# A nanobody around a lysine

Let's begin with a lysine. It sits on a target helix, hydrogen-bonded to the backbone of our nanobody's CDR3 loop. The target comes from Gammaproteobacteria: the beta subunit of pyruvate:ferredoxin oxidoreductase and related 2-oxoacid:ferredoxin oxidoreductases, or possibly one domain of it. Nothing here is measured; structures and binding outcomes alike are computed.

The target: MILNVHAGEQTYSIDVPEHLLDEAEEFFSRMDEDMSRGYQMSRTWVDNPDVYMRCQIVADKLLTALESHNESLGVMMSAYLLKRMPGIRTVHLNLEGDMTEHDFDLA

The starting nanobody: QLQLVESGGGLVQAGGSLRLSCTASGSTGDMGWFRQGPGKEREFVAVIRSRLGRTYYVDSVKGRFTISRDNAKNTLYLQMNSLKSEDTAVYYCAAMTEVSLGFDYWGKGTRVTVSS

Backbone model:
């Protein structure tokens, strides 16, 4: 399954194996649990991020993975977005350091 | 296991300054300071993002506190100026790793007391 990633002038297509989407639910649930303890989203402490906010947090980790060339982290973060935001086509990454400005295009 | 050790707390008069340090035993992602005042819940104070060094502060400390880090020393700082009695708290250093989705690592805290 393909996630398109737009980061400034750069465009990436991340191919996430279908078996990963089917088999990694326990890992995705642990990610949800971790974020549910609260997360500092830019200027705001968010006690229990909703699904949209969790996707913004994960998109911010995806940006870090792309910049550090951590392919396995990038695939896992993309898998989360594909699974938790059904119909997602593209993630638009904010490069200015504000994760609340990451946004998504759905089919 | 990542360990965080705070230092630099103490007794200071209102209007004074204090600098907190936090030394990490290894690589970190984002780092921050939290505090817990007497009879209060722990609250966010400041964070420094690992990616671009962006900083964010709770409104009550903006313009008075400055978070910074020295990556060569694995050390996080909090410069606290124009201290007020309401800044009295135990200050905790906190950190994420690259893969963590929250502040998973915490120091034991350092006490700051601001007297009038």
């Amino acid at each position: 399954m393909i996630l398109n990633v737009h980061a400034g002038e750069q465009t990436y297509s991340i191919d996430v194996p279908e078996h990963l989407l089917d088999e990694a639910e326990e890992f995705f649930s642990r990610m949800d649990e971790d974020m549910s303890r609260g997360y500092q989203m830019s200027r705001t402490w968010v006690d229990n991020p909703d699904v949209y906010m969790r996707c913004q947090i994960v998109a911010d980790k995806l940006l870090t993975a792309l910049e550090s060339h951590n392919e396995s982290l990038g695939v896992m973060m993309s898998a989360y977005l594909l699974k938790r935001m059904p119909g997602i086509r593209t993630v638009h990454l904010n490069l200015e350091g504000d994760m609340t400005e990451h946004d998504f295009d759905l089919a | 296991q990542l360990q965080l050790v705070e230092s630099g707390g103490g007794l200071v008069q209102a209007g004074g300054s204090l600098r907190l340090s936090c030394t990490a035993s290894g690589s970190t992602g984002d780092m921050g300071w939290f505090r817990q005042g007497p009879g209060k819940e722990r609250e966010f104070v400041a964070v420094i993002r690992s990616r671009l060094g962006r900083t964010y502060y709770v409104d009550s400390v903006k313009g008075r506190f400055t978070i910074s880090r020295d990556n060569a020393k694995n050390t996080l700082y909090l410069q606290m100026n124009s201290l007020k009695s309401e800044d009295t708290a135990v200050y905790y250093c906190a950190a994420m790793t690259e893969v963590s989705l929250g502040f998973d690592y915490w120091g034991k805290g350092t006490r700051v007391t601001v007297s009038s």

Numbering runs sequentially along each chain, with no antibody scheme. Our lysine is target Lys61, and the binder's CDR2 loop lies over target Glu67 and Leu95 through Gly97. Each variant changes the best binder so far, which we call the reference.

## CDR3 and the target helices

Taken alone, the Gly102Ser variant may well bind far more tightly than the starting design, the prediction says. Glycine only grazes target Tyr39, whereas serine rests against target Asp34 and hydrogen-bonds to Arg37. A small polar side chain plausibly suits this charged patch, and the binder's framework also gains packing on target Gln40 and Trp45. This becomes the reference.

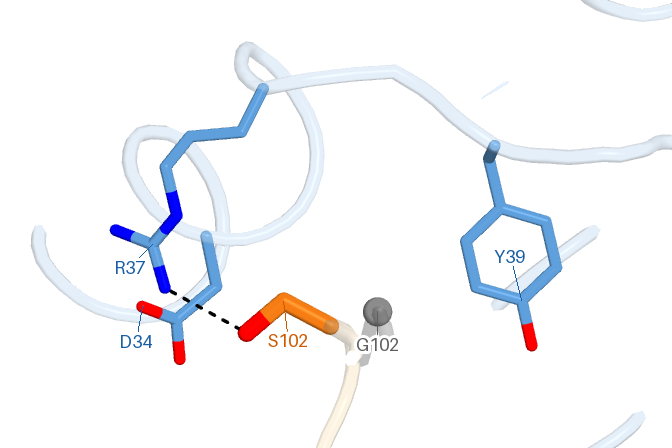
Gly102Ser beside target Asp34, Arg37 and Tyr39, with the old side chain gray, the new one orange and target residues blue. In every panel, a dashed line is a polar contact in that particular model; the text counts only contacts that most of the models share.

Carrying Ser100Leu, the binder is predicted to bind worse than the reference. The backbone hydrogen bond from position 100 to target Lys61 disappears, and binder Val99 leaves target Leu73. Leucine's bulk may shift the loop, and serine stays.

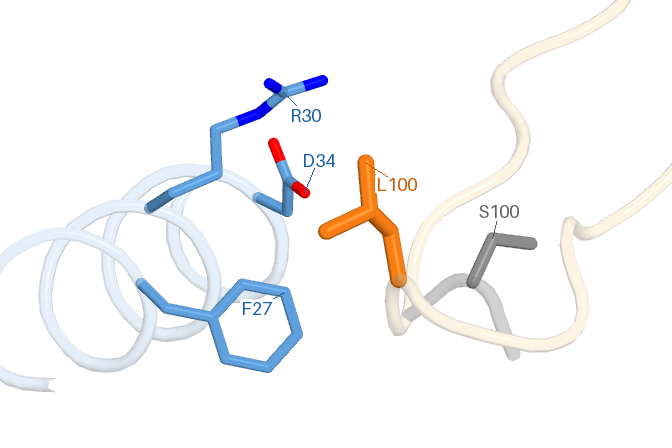
Ser100Leu with target Phe27, Arg30 and Asp34.

## CDR2 alongside CDR3

Now we evaluate Arg49Gln with Met96Phe, and computed binding is far weaker. In this reference, binder Arg49 just brushes target Met99, while binder Met96 lies against target Tyr39. The variant has no dependable placement on the target, so we cannot tell which change does the damage.

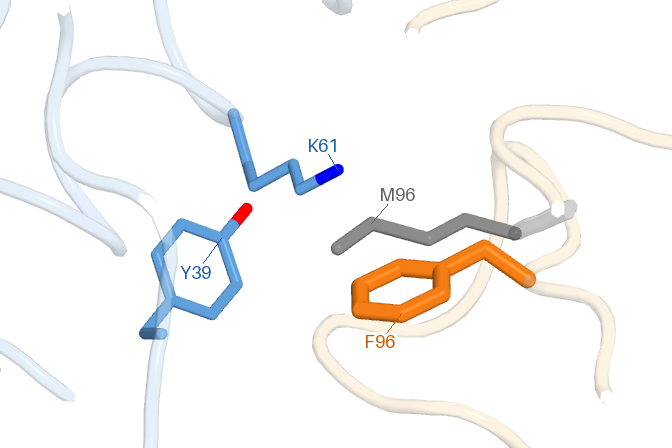
Met96Phe with target Tyr39 and Lys61.

For Arg51Met with Glu98Thr, the predicted verdict is a greatly impaired binder. Arg51 lies along target Leu63, forms a salt bridge with Glu67 and hydrogen-bonds to the Leu95 backbone. Binder Glu98 hydrogen-bonds to target Ser68 and, through its backbone, Lys61. No convincing complex emerges, perhaps because methionine lacks the charge, threonine lacks the reach, or both.

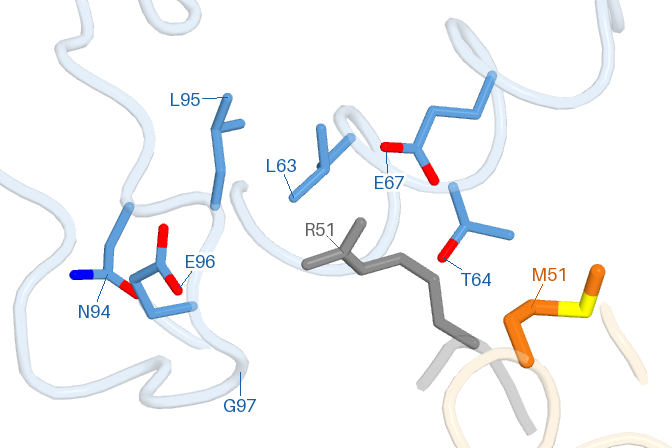
Arg51Met, laid onto the earlier design's pose, with target Leu63, Glu67 and Leu95.

If you make Met96Phe and Leu101Tyr, expected binding goes sharply down. Phenylalanine keeps target Tyr39 and adds Gln40 and Trp45. But tyrosine trades leucine's seat among target Met31, Met35 and Lys61 for Phe27. Like charges also approach: binder Asp30 near target Asp60, and binder Lys62 near target Arg43. The larger rings seem to displace the binder.

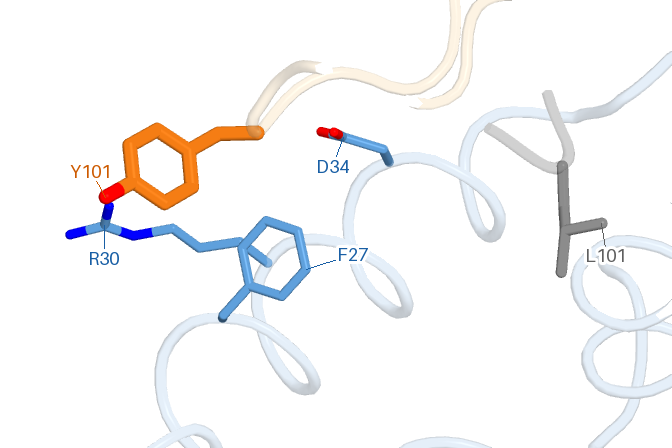
Leu101Tyr, with the old binder laid onto the new pose, beside target Phe27, Arg30 and Asp34.

Next come Arg51Ser and Asp104Arg, and modelled binding worsens greatly, with no reliable pose. Serine cannot reproduce Arg51's salt bridge to target Glu67. Binder Asp104 pairs with target Arg37, so arginine there could turn attraction into repulsion. Either change might account for the loss.

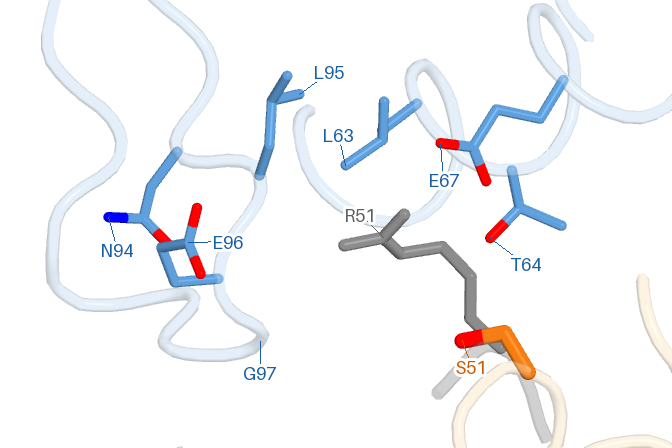
Arg51Ser, laid onto the earlier design's pose, with target Leu63, Glu67 and Leu95.

## CDR2 and the target loops

The Leu52Thr and Tyr56Ala variant may well bind far less tightly, according to the calculation, which cannot place it with confidence. Leu52 leans on target Glu96. Binder Tyr56 covers target Gln40, Ser42 and Arg43 and hydrogen-bonds to the Gly97 backbone. Shrinking both side chains presumably removes much of that packing.

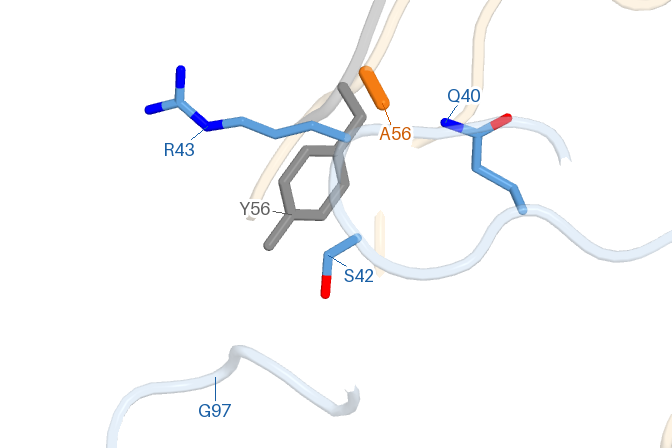
Tyr56Ala with target Gln40, Ser42, Arg43 and Gly97.

With Arg54Leu, the binder is expected to bind worse. Leucine still touches target Gly97, but arginine's hydrogen bond to the target Glu96 backbone is gone. This single change suggests that the loop favors a hydrogen-bond donor over packing alone.

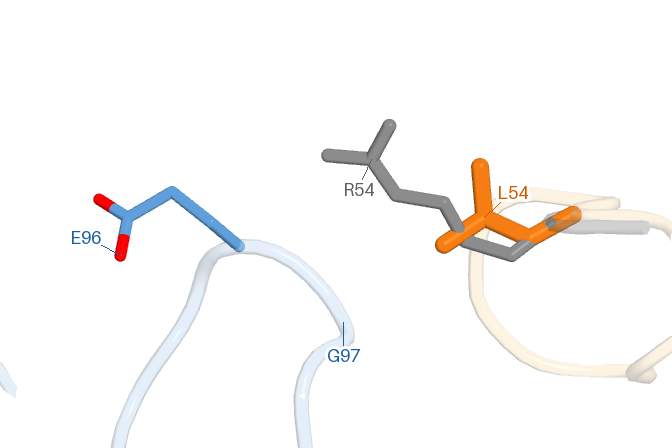
Arg54Leu with target Glu96 and Gly97.

We evaluate Arg51Tyr by itself, and predicted binding is far weaker, with no settled pose. Tyrosine could in principle pack against target Leu63, but it offers target Glu67 no positive charge. Methionine and serine lack that charge too, so the salt bridge, perhaps with the bond to target Leu95, is a consistent explanation.

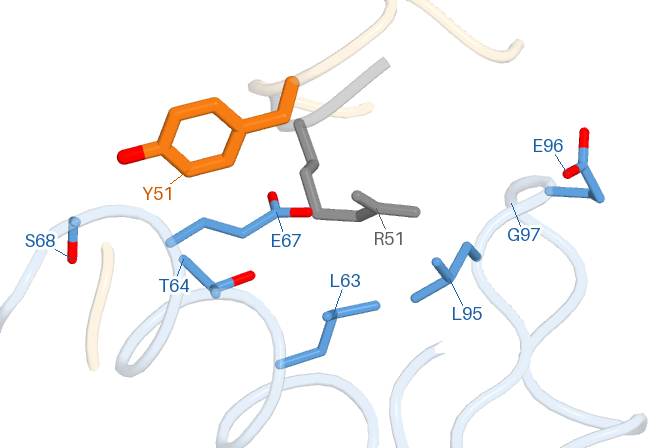
Arg51Tyr, laid onto the earlier design's pose, with target Leu63, Glu67, Ser68 and Leu95.

For Arg49Phe with Val99Ile, the computed verdict is a severely impaired binder. Arg49 has only its glancing contact with target Met99, while binder Val99 sits against target Leu73. A rigid ring or a larger branched side chain might fit poorly, but without a trustworthy structure the contacts leave this unexplained.

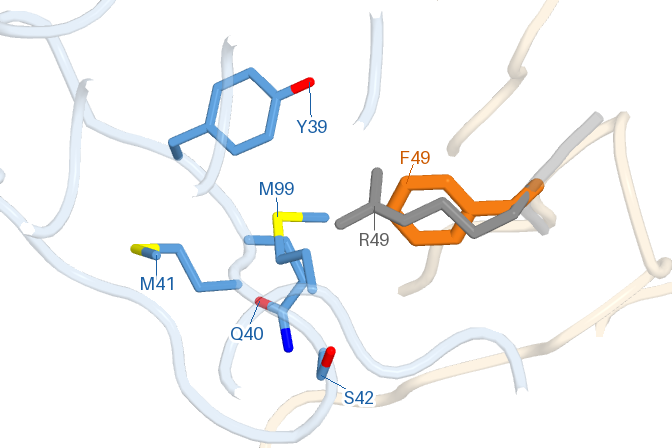
Arg49Phe with target Tyr39, Gln40, Met41, Ser42 and Met99.

## Around Lys61 and the methionines

If you make Thr97Glu, predicted binding drops steeply, and the binder's position becomes uncertain. Threonine hardly reaches target Lys61, so lost contacts explain little. It may instead support the shape of CDR3.

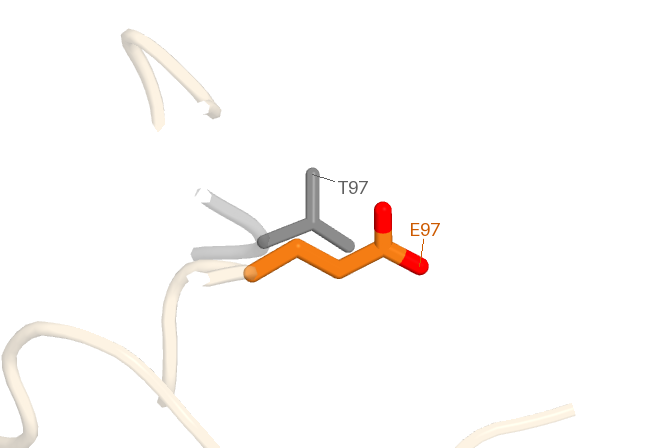
Thr97Glu, with no target residue close enough to be drawn.

Next come Leu101Ile and Asp104Glu, and modelled binding improves greatly. Isoleucine keeps target Met31, Met35 and Lys61, adds Ile57 and Val58, and hydrogen-bonds through its backbone to target Tyr39. Binder Glu104 loses the salt bridge to target Arg37 and sits near the like-charged target Asp34. Binder Val47 and Ser102 also lose some packing. A fuller fit in the hydrophobic pocket could outweigh these costs, though no variant separates the two changes. Both join Gly102Ser in the new reference.

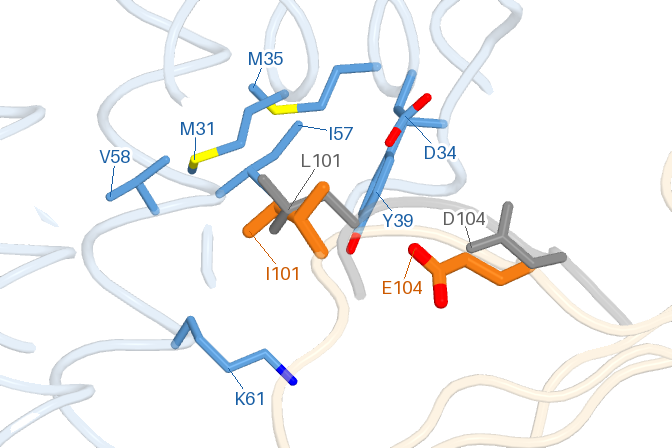
Leu101Ile and Asp104Glu with target Met31, Asp34, Met35, Tyr39, Ile57, Val58 and Lys61.

The Glu98Leu and Ser100Glu variant may well bind less tightly than this reference, the prediction says. Both positions keep their backbone hydrogen bonds to target Lys61. However, leucine cannot hydrogen-bond to target Ser68, and binder Val99 comes off target Leu73. Holding the lysine apparently does not make up for these losses.

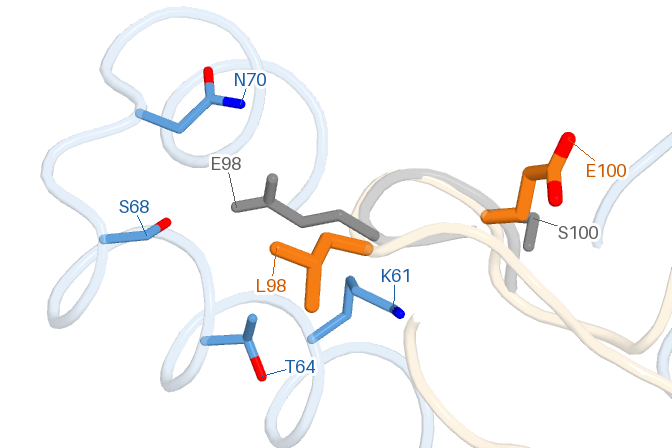
Glu98Leu and Ser100Glu with target Lys61, Thr64, Ser68 and Asn70.

## The polar surroundings

Carrying Arg49His and Leu52Lys, the binder is computed to bind far worse, with no credible pose. In the current reference, Arg49 forms a salt bridge with target Asp60, which the shorter, mostly neutral histidine would struggle to keep. Lysine might seem a good partner for target Glu96, where Leu52 rests, but its own effect is hidden in the pair.

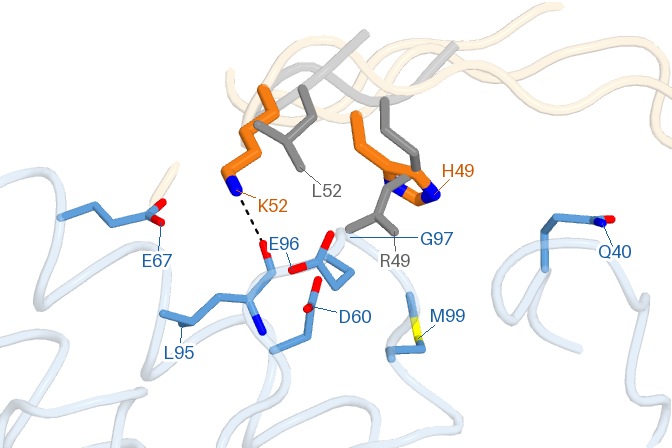
Arg49His and Leu52Lys with target Asp60, Glu67, Glu96 and Met99.

We evaluate Ser102Asp, and expected binding is far weaker. Serine now only skims target Asp34 and Tyr39. The variant cannot be reliably positioned, but an added negative charge beside target Asp34, with binder Glu104 already nearby, plausibly brings repulsion.

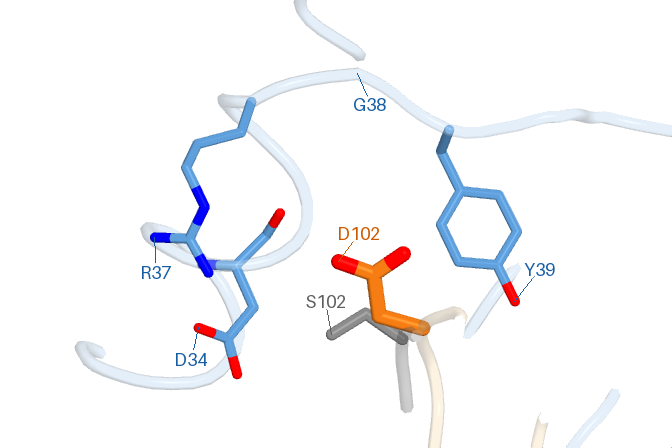
Ser102Asp with target Asp34, Arg37, Gly38 and Tyr39.

For Thr97Trp with Glu98Asn, the predicted verdict is a heavily impaired binder, without a well-defined complex. Thr97 scarcely meets target Lys61, but tryptophan could crowd the loop. Asparagine is shorter than glutamate and might miss target Ser68. Their effects cannot be separated here.

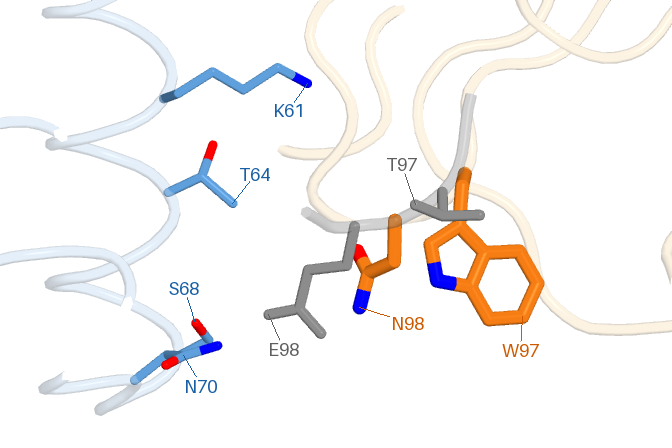
Thr97Trp and Glu98Asn with target Lys61, Thr64, Ser68 and Asn70.

If you make Tyr56Asn, computed binding falls a long way, and no clear pose remains. Tyrosine spans from target Ser42 and Arg43 to the Gly97 backbone. Asparagine can form hydrogen bonds but, like alanine earlier, is probably too small to connect these loops.

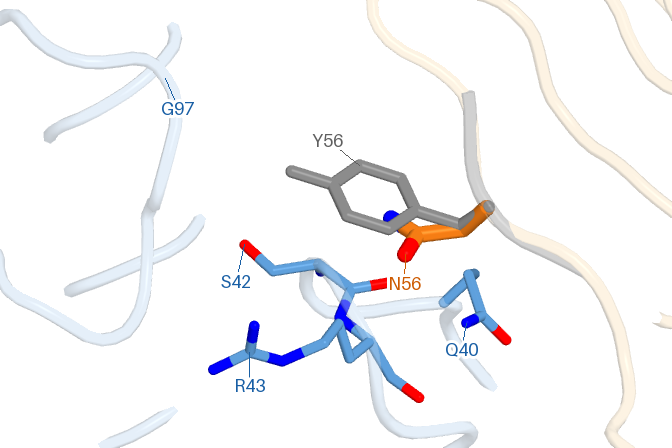
Tyr56Asn, laid onto the earlier design's pose, with target Gln40, Ser42, Arg43 and Gly97.

## The whole interface

The best design carries Gly102Ser, Leu101Ile and Asp104Glu. It is predicted to bind far better than the start, with a confidently modelled interface.

Its sequence: QLQLVESGGGLVQAGGSLRLSCTASGSTGDMGWFRQGPGKEREFVAVIRSRLGRTYYVDSVKGRFTISRDNAKNTLYLQMNSLKSEDTAVYYCAAMTEVSISFEYWGKGTRVTVSS

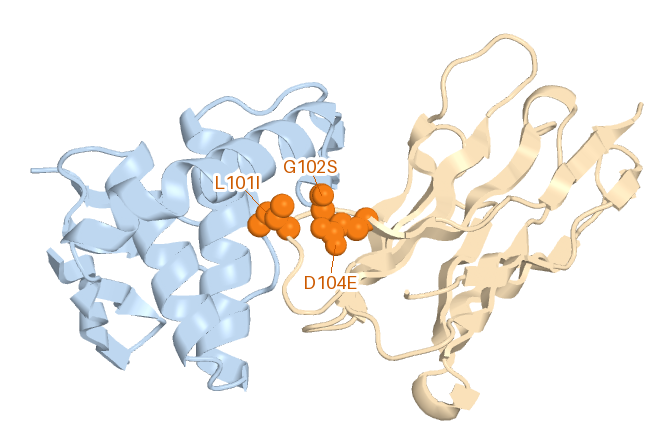
The final complex, target pale blue and binder pale orange, with side chains that differ from the start as orange spheres.

So what does this target want? In CDR3, the predictions favor a branched aliphatic side chain at 101 among target Met31, Met35, Ile57 and Val58, with isoleucine faring best, though only tried alongside Glu104. They favor small, neutral serines at 100 and 102, and threonine at 97. The preferred loop presents its backbone to target Lys61, its Glu98 to target Ser68 and its Val99 to target Leu73.

Around CDR2, they favor Arg51 opposite target Glu67, a donor such as Arg54 for the target Glu96 backbone, and the long aromatic Tyr56 between the target loops. Binder Arg49 and Leu52 look worth keeping, although that evidence comes from paired changes. Binder Phe34 and Phe44, never varied, supply aromatic packing against target Trp45.

The predictions discourage extra bulk in CDR3, an acid at 97 or 102, and replacing the CDR2 arginines with side chains that cannot keep their polar contacts.